# Side-chain changes in a minibinder against a Deinococcus amidase

The target is an N-acetylmuramoyl-L-alanine amidase family protein from Deinococcus.

Target sequence: MGAVVEKQVALDVSLRVRDLLRPAGVEVVMTRETDRELLPDKAADLQARAALGTPGTQLFLSIHVNAMPAASALRGYGVETWWNPNHPLSSAFAALLQTNVIAVTGAFSQGLKNNRALAVLRNSRIPAALIEIGYTSHPVDGLNLQNPNYLDRVALGIAQGVREALVTGVSASGVAGAGK

Starting binder: MKKVKELLKKFKKEKDGKITKEDLKEIFDVAEEKDKEVIKIVIDQLLEKKDEEGKDYVDFKDVARGMRQLMIANNELGGDLNYTFETFEKDLE

All structures and shifts in binding described here are computed predictions, not measurements.

## Binder helix 4 and the following loop

The first mutant combines p.Gln69Asp and p.Ala73Leu and is predicted to bind more weakly than the starting binder, which remains the parent sequence. Originally, Gln69 hydrogen-bonds to the target's Asn144 and Thr105 backbone, while Ala73 rests against target Leu143. The mutant has no reliable pose, and neither change can be blamed alone.

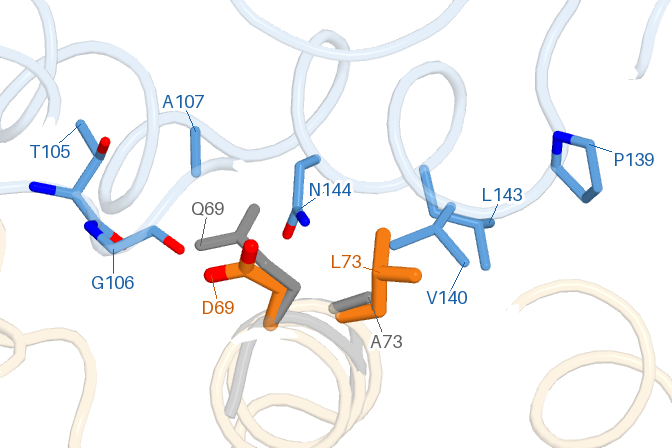
Changes p.Gln69Asp and p.Ala73Leu overlaid on the parent pose near target Thr105, Leu143 and Asn144, with old side chains gray, new ones orange and target residues blue. The close-ups each come from a single predicted structure, whose polar contacts are dashed; the text counts only contacts that most of the models share.

With p.Leu81Lys, predicted affinity is lower. This loop leucine lies against target Asp152, Arg153 and Leu156. The lysine mutant cannot be placed confidently, but its charge may suit Arg153 and Leu156 poorly.

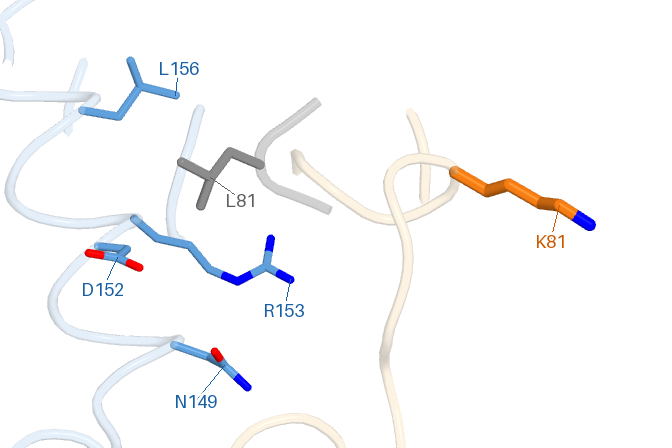
Change p.Leu81Lys overlaid on the parent pose beside target Asp152, Arg153 and Leu156.

The p.Ala73Glu mutant is predicted to bind far worse. Ala73 sits close to the target, touching its Leu143 and making a backbone hydrogen bond to its Asn144. No dependable pose emerges; a long, charged side chain probably fits badly in so close an approach.

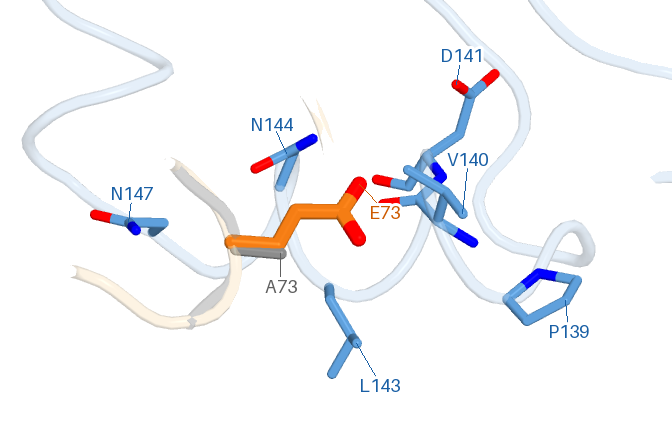
Change p.Ala73Glu overlaid on the parent pose near target Asp141, Leu143 and Asn144.

Predicted binding is weaker with p.Ile72Val. Ile72 leans on target Tyr150, and valine, a carbon shorter, may cover that ring less well. The new contacts are too uncertain to confirm this.

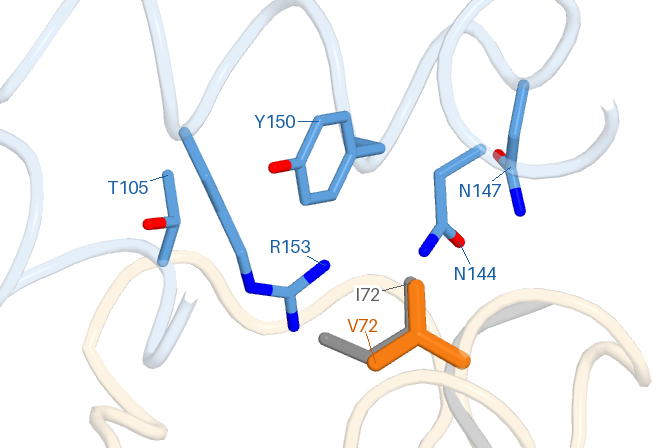
Change p.Ile72Val with target Asn147, Tyr150 and Arg153.

By the model, p.Leu81Phe makes the design less likely to bind. Phenylalanine is hydrophobic too, so leucine's shape may matter against target Leu156, although there is no trustworthy pose to check.

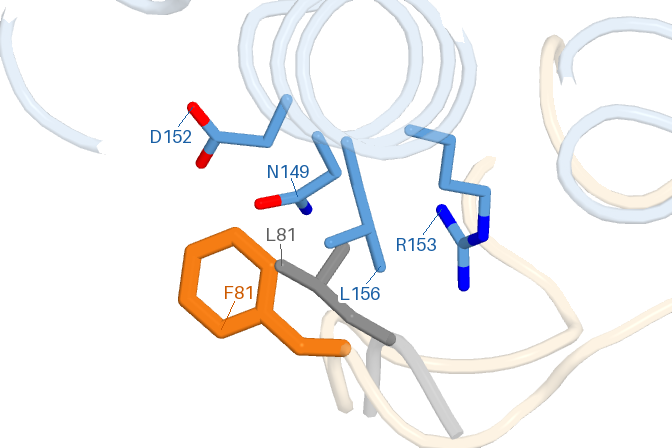
Change p.Leu81Phe beside target Asp152, Arg153 and Leu156.

Pairing p.Gln69Thr with p.Leu81Gly gives much lower predicted affinity. Threonine may fall short of glutamine's hydrogen-bond partners, and glycine removes the side chain that met target Leu156. The pose is unresolved and the effects cannot be separated. The parent sequence is still the starting binder.

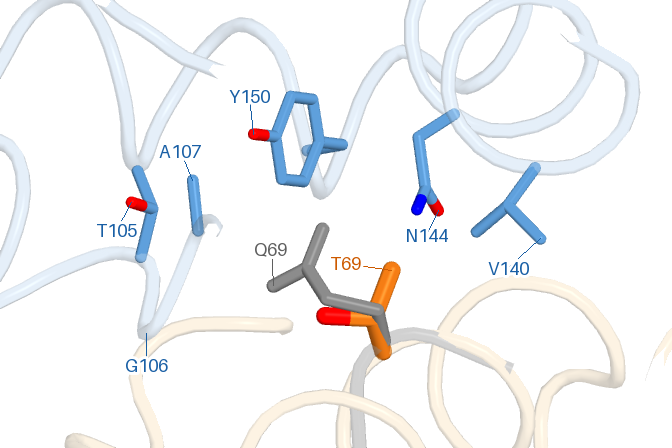
Change p.Gln69Thr overlaid on the parent pose near target Thr105, Gly106 and Asn144.

## Binder helix 3

The p.Val38Leu mutant is predicted to bind far more tightly and becomes the parent sequence. Valine only grazes target Val140, whereas leucine also brushes its Pro139 and Leu143. Elsewhere, binder Arg65 gains packing against target Ala107 and Phe108, and binder Ile72 against target Asn144. Leucine's light contacts hardly explain so large a gain, which may reflect better seating of the whole binder.

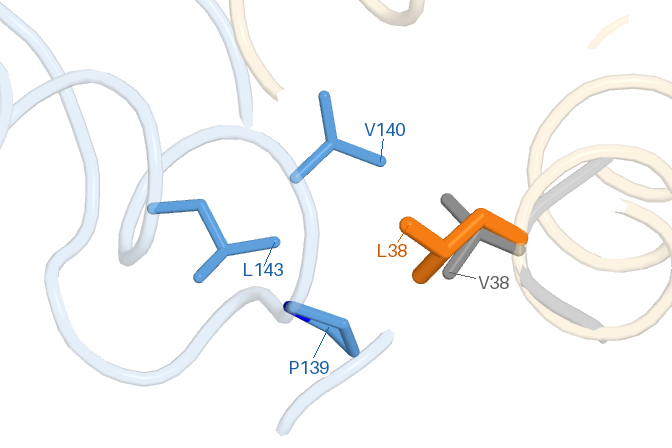
Change p.Val38Leu facing target Pro139, Val140 and Leu143.

Adding p.Val42Ile and p.Gln45Thr makes predicted binding stronger, and both are carried forward. Ile42 settles onto target Val140, which valine only skimmed. Thr45 retains glutamine's contact with target Tyr77 and hydrogen bond to target His138. Binder Leu38 now packs against target Leu143 and binder Asp62 against target Phe108, though some contacts elsewhere disappear. Closer hydrophobic packing plausibly helps, but neither change is tested alone.

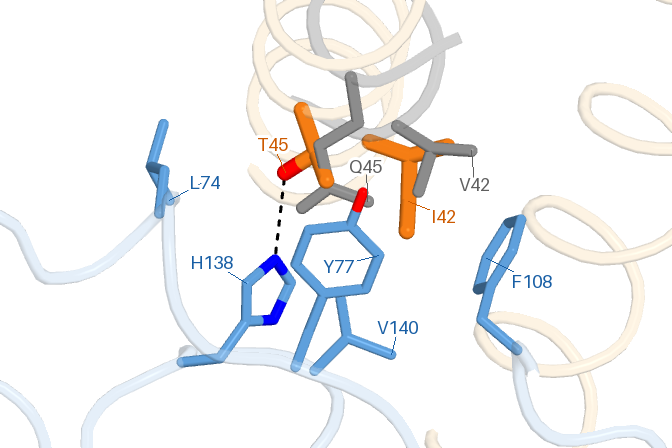
Changes p.Val42Ile and p.Gln45Thr with target Tyr77, Phe108, His138 and Val140.

## Around target Arg153

With p.Leu81Trp, the design is predicted to bind worse. Tryptophan keeps the contact with target Leu156 but gives up those with target Asp152 and Arg153, again suggesting that leucine fits better than a ring. The salt bridge from binder Glu48 to target Arg75 also disappears.

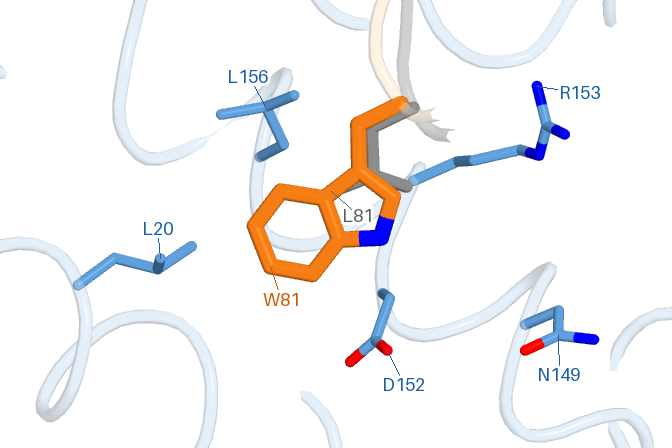
Change p.Leu81Trp near target Leu20, Asp152, Arg153 and Leu156.

Predicted affinity is about the same with p.Ile72Phe, which is not kept. The ring retains packing against target Tyr150 and trades the target's Asn144 for its Arg153, while the backbone hydrogen bond to target Asn147 survives. This position seems to accept extra bulk more readily than trimming.

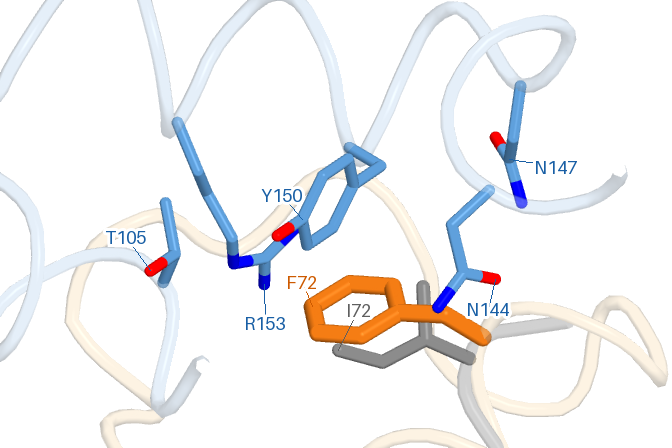
Change p.Ile72Phe among target Asn144, Asn147, Tyr150 and Arg153.

The loop change p.Tyr83Glu is predicted to weaken binding. Both residues hydrogen-bond to target Arg153 through their backbone, so the contacts do not explain the loss. Placing an acid near this arginine yields no modelled salt bridge.

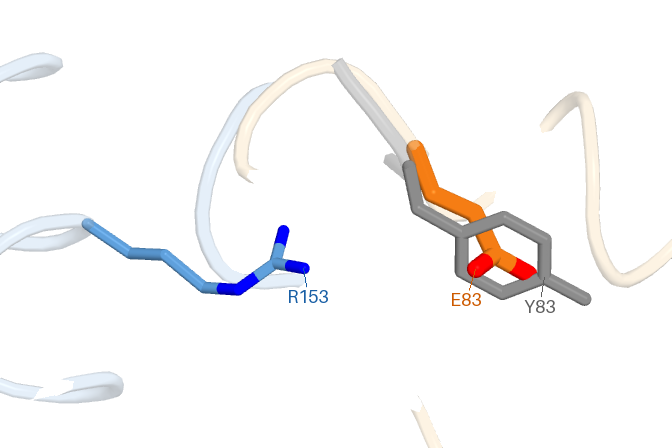
Change p.Tyr83Glu beside target Arg153.

## Across binder helices 3 and 4

Together, p.Glu48Gly and p.Arg65Ile make predicted binding far weaker. Gly48 loses the salt bridge to target Arg75, and glycine may also loosen helix 3. On helix 4, Ile65 still touches target Phe108 but lacks arginine's hydrogen bonds to the backbone of target Gly106 and Ala107. Either loss could be responsible, or both.

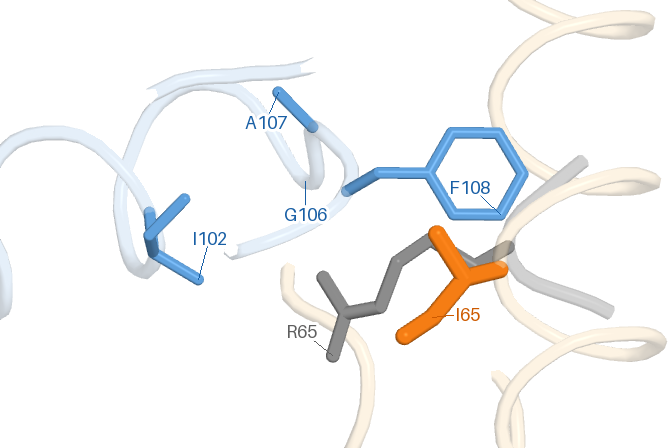
Change p.Arg65Ile with target Gly106, Ala107 and Phe108.

The mutant carrying p.Ile41Val and p.Arg68Phe is predicted to bind better and becomes the parent sequence. Val41 keeps isoleucine's contact with target Pro139. Arg68 hydrogen-bonds to the target's Thr105 backbone but puts a positive charge near its Arg153; Phe68 instead lies against target Gly106. Binder Gln69 also gains hydrogen bonds to target Asn144 and the backbone of target Thr105 and Gly106. Relief of charge repulsion is a reasonable inference, though the changes are not separated.

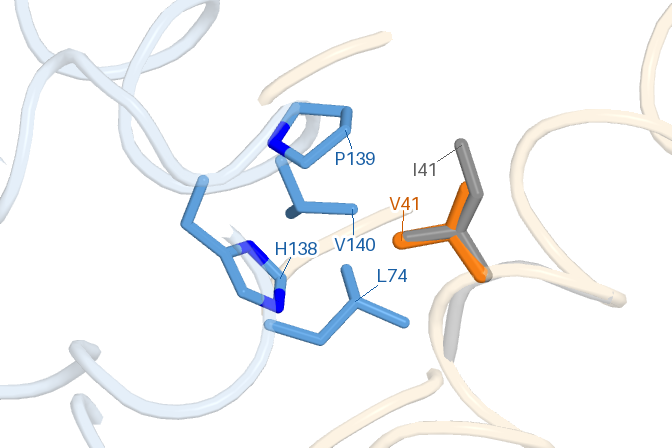
Change p.Ile41Val near target Leu74, Pro139 and Val140.

Combining p.Ile72Leu and p.Asp80Asn leaves predicted binding essentially unchanged, and the parent sequence stays. Leu72 still meets target Tyr150 and Arg153, though no longer its Asn144. Loop residue 80 bonds to target Arg153 through its backbone, which may be why its charge seems dispensable.

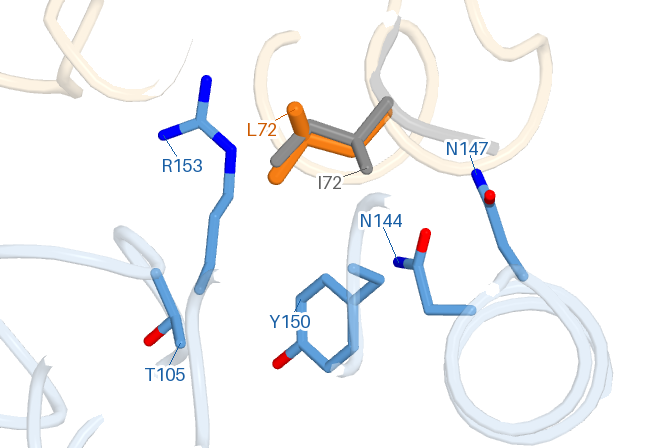
Change p.Ile72Leu among target Asn144, Tyr150 and Arg153.

With p.Ala73Gly and p.Leu77Gln, the design is about as likely to bind, by the model, and neither is retained. Gly73 loses packing against target Leu143, but its backbone bonds to target Asn147 as well as Asn144. In the loop, Gln77 forms a backbone hydrogen bond to target Arg153, which leucine scarcely reached. Gains and losses may cancel.

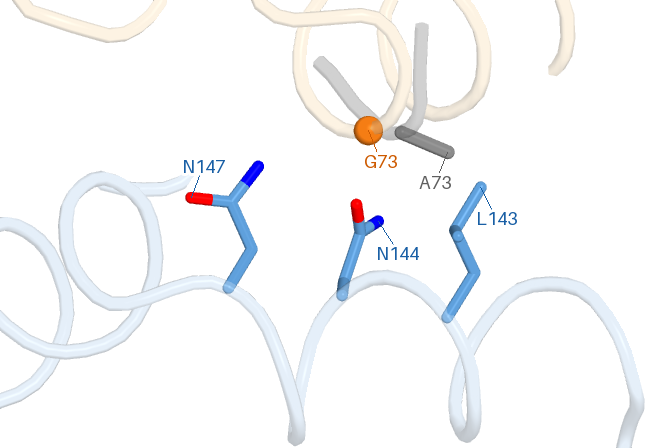
Change p.Ala73Gly beside target Leu143, Asn144 and Asn147.

Predicted affinity holds roughly level with p.Leu38Ala and p.Asp62Gln, so the parent sequence stands. Ala38 loses target Leu143 and only brushes its Val140, while Gln62 contacts target Phe108 as aspartate did. Given the earlier gain from Leu38, this is surprising. The changes adopted since may make leucine less necessary, or Gln62 may compensate.

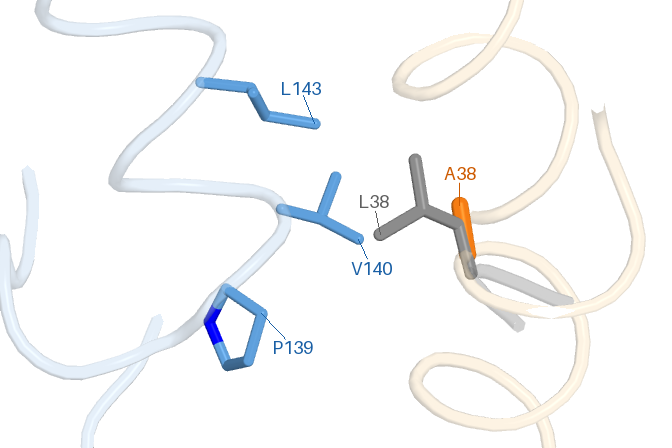
Change p.Leu38Ala facing target Pro139, Val140 and Leu143.

The p.Thr45Val mutant is predicted to bind more weakly. Replacing the hydroxyl with a methyl keeps contact with target Tyr77 and adds its Phe108, but removes the hydrogen bond to its His138. Binder Glu48 also loses its salt bridge, and binder Arg65 its bond to the target's Gly106 backbone. The cost may come from these polar losses together.

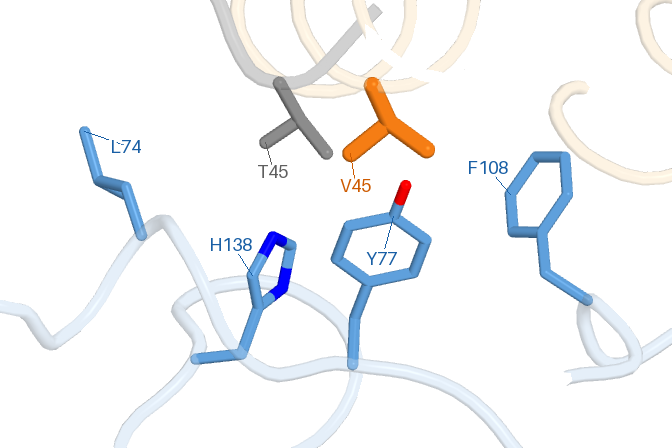
Change p.Thr45Val with target Tyr77, Phe108 and His138.

For p.Leu38Glu with p.Tyr83Leu, predicted binding is much the same, and neither is adopted. Glu38 only skims target Leu143 and Asn144, and Leu83 preserves the backbone bond to target Arg153. Binder Thr45 leaves target Tyr77 and His138 for Val140, while binder Val41 and Glu48 gain packing against target Leu143 and Leu74, respectively. New packing can apparently offset the lost hydrogen bond.

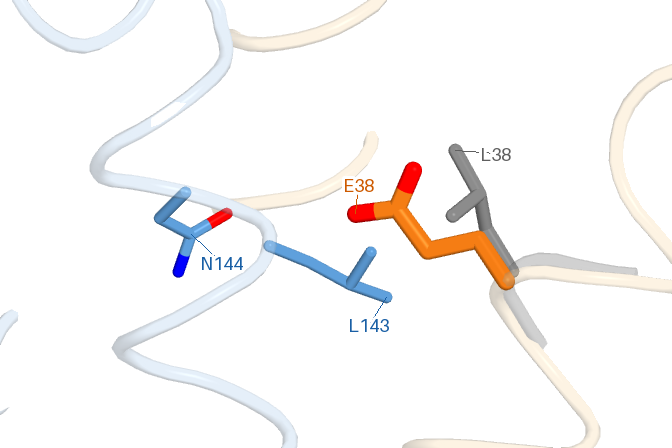
Change p.Leu38Glu near target Leu143 and Asn144, with the parent binder overlaid on the mutant's pose.

## The whole interface

The best design carries p.Val38Leu, p.Ile41Val, p.Val42Ile, p.Gln45Thr and p.Arg68Phe. It is predicted to bind far more tightly than the starting binder, with a confidently modelled interface.

Final binder: MKKVKELLKKFKKEKDGKITKEDLKEIFDVAEEKDKELIKVIIDTLLEKKDEEGKDYVDFKDVARGMFQLMIANNELGGDLNYTFETFEKDLE

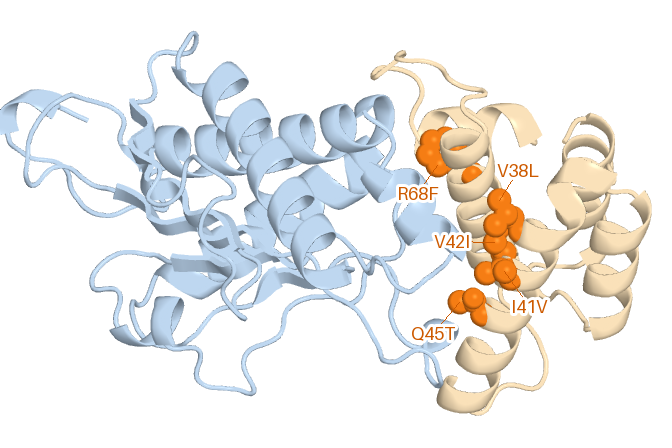
The final complex, with the target pale blue, the binder pale orange and side chains that differ from the start as orange spheres.

On binder helix 3, the predictions favor aliphatic side chains at 38, 41 and 42 against target Leu143, Pro139 and Val140, although position 38 is tolerant in later designs. Beside these, they favor threonine over valine at 45, near target His138, and glutamate at 48, whose salt bridge to target Arg75 is lost in several mutants with weaker predicted binding.

On helix 4, they favor keeping Arg65 and Gln69, long polar residues that reach the target backbone from Thr105 to Ala107, and an uncharged residue such as phenylalanine at 68. These preferences all rest on paired changes. Position 72 suits a hydrophobic residue larger than valine against target Tyr150, and position 73 a small one.

In the binder loop, Leu81 is preferred to every replacement tried, while positions 80 and 83 hold target Arg153 through their backbones. The predictions argue against lysine or aromatic rings at 81, glutamate at 73 or 83, and stripping the charged side chains from 48 and 65 together.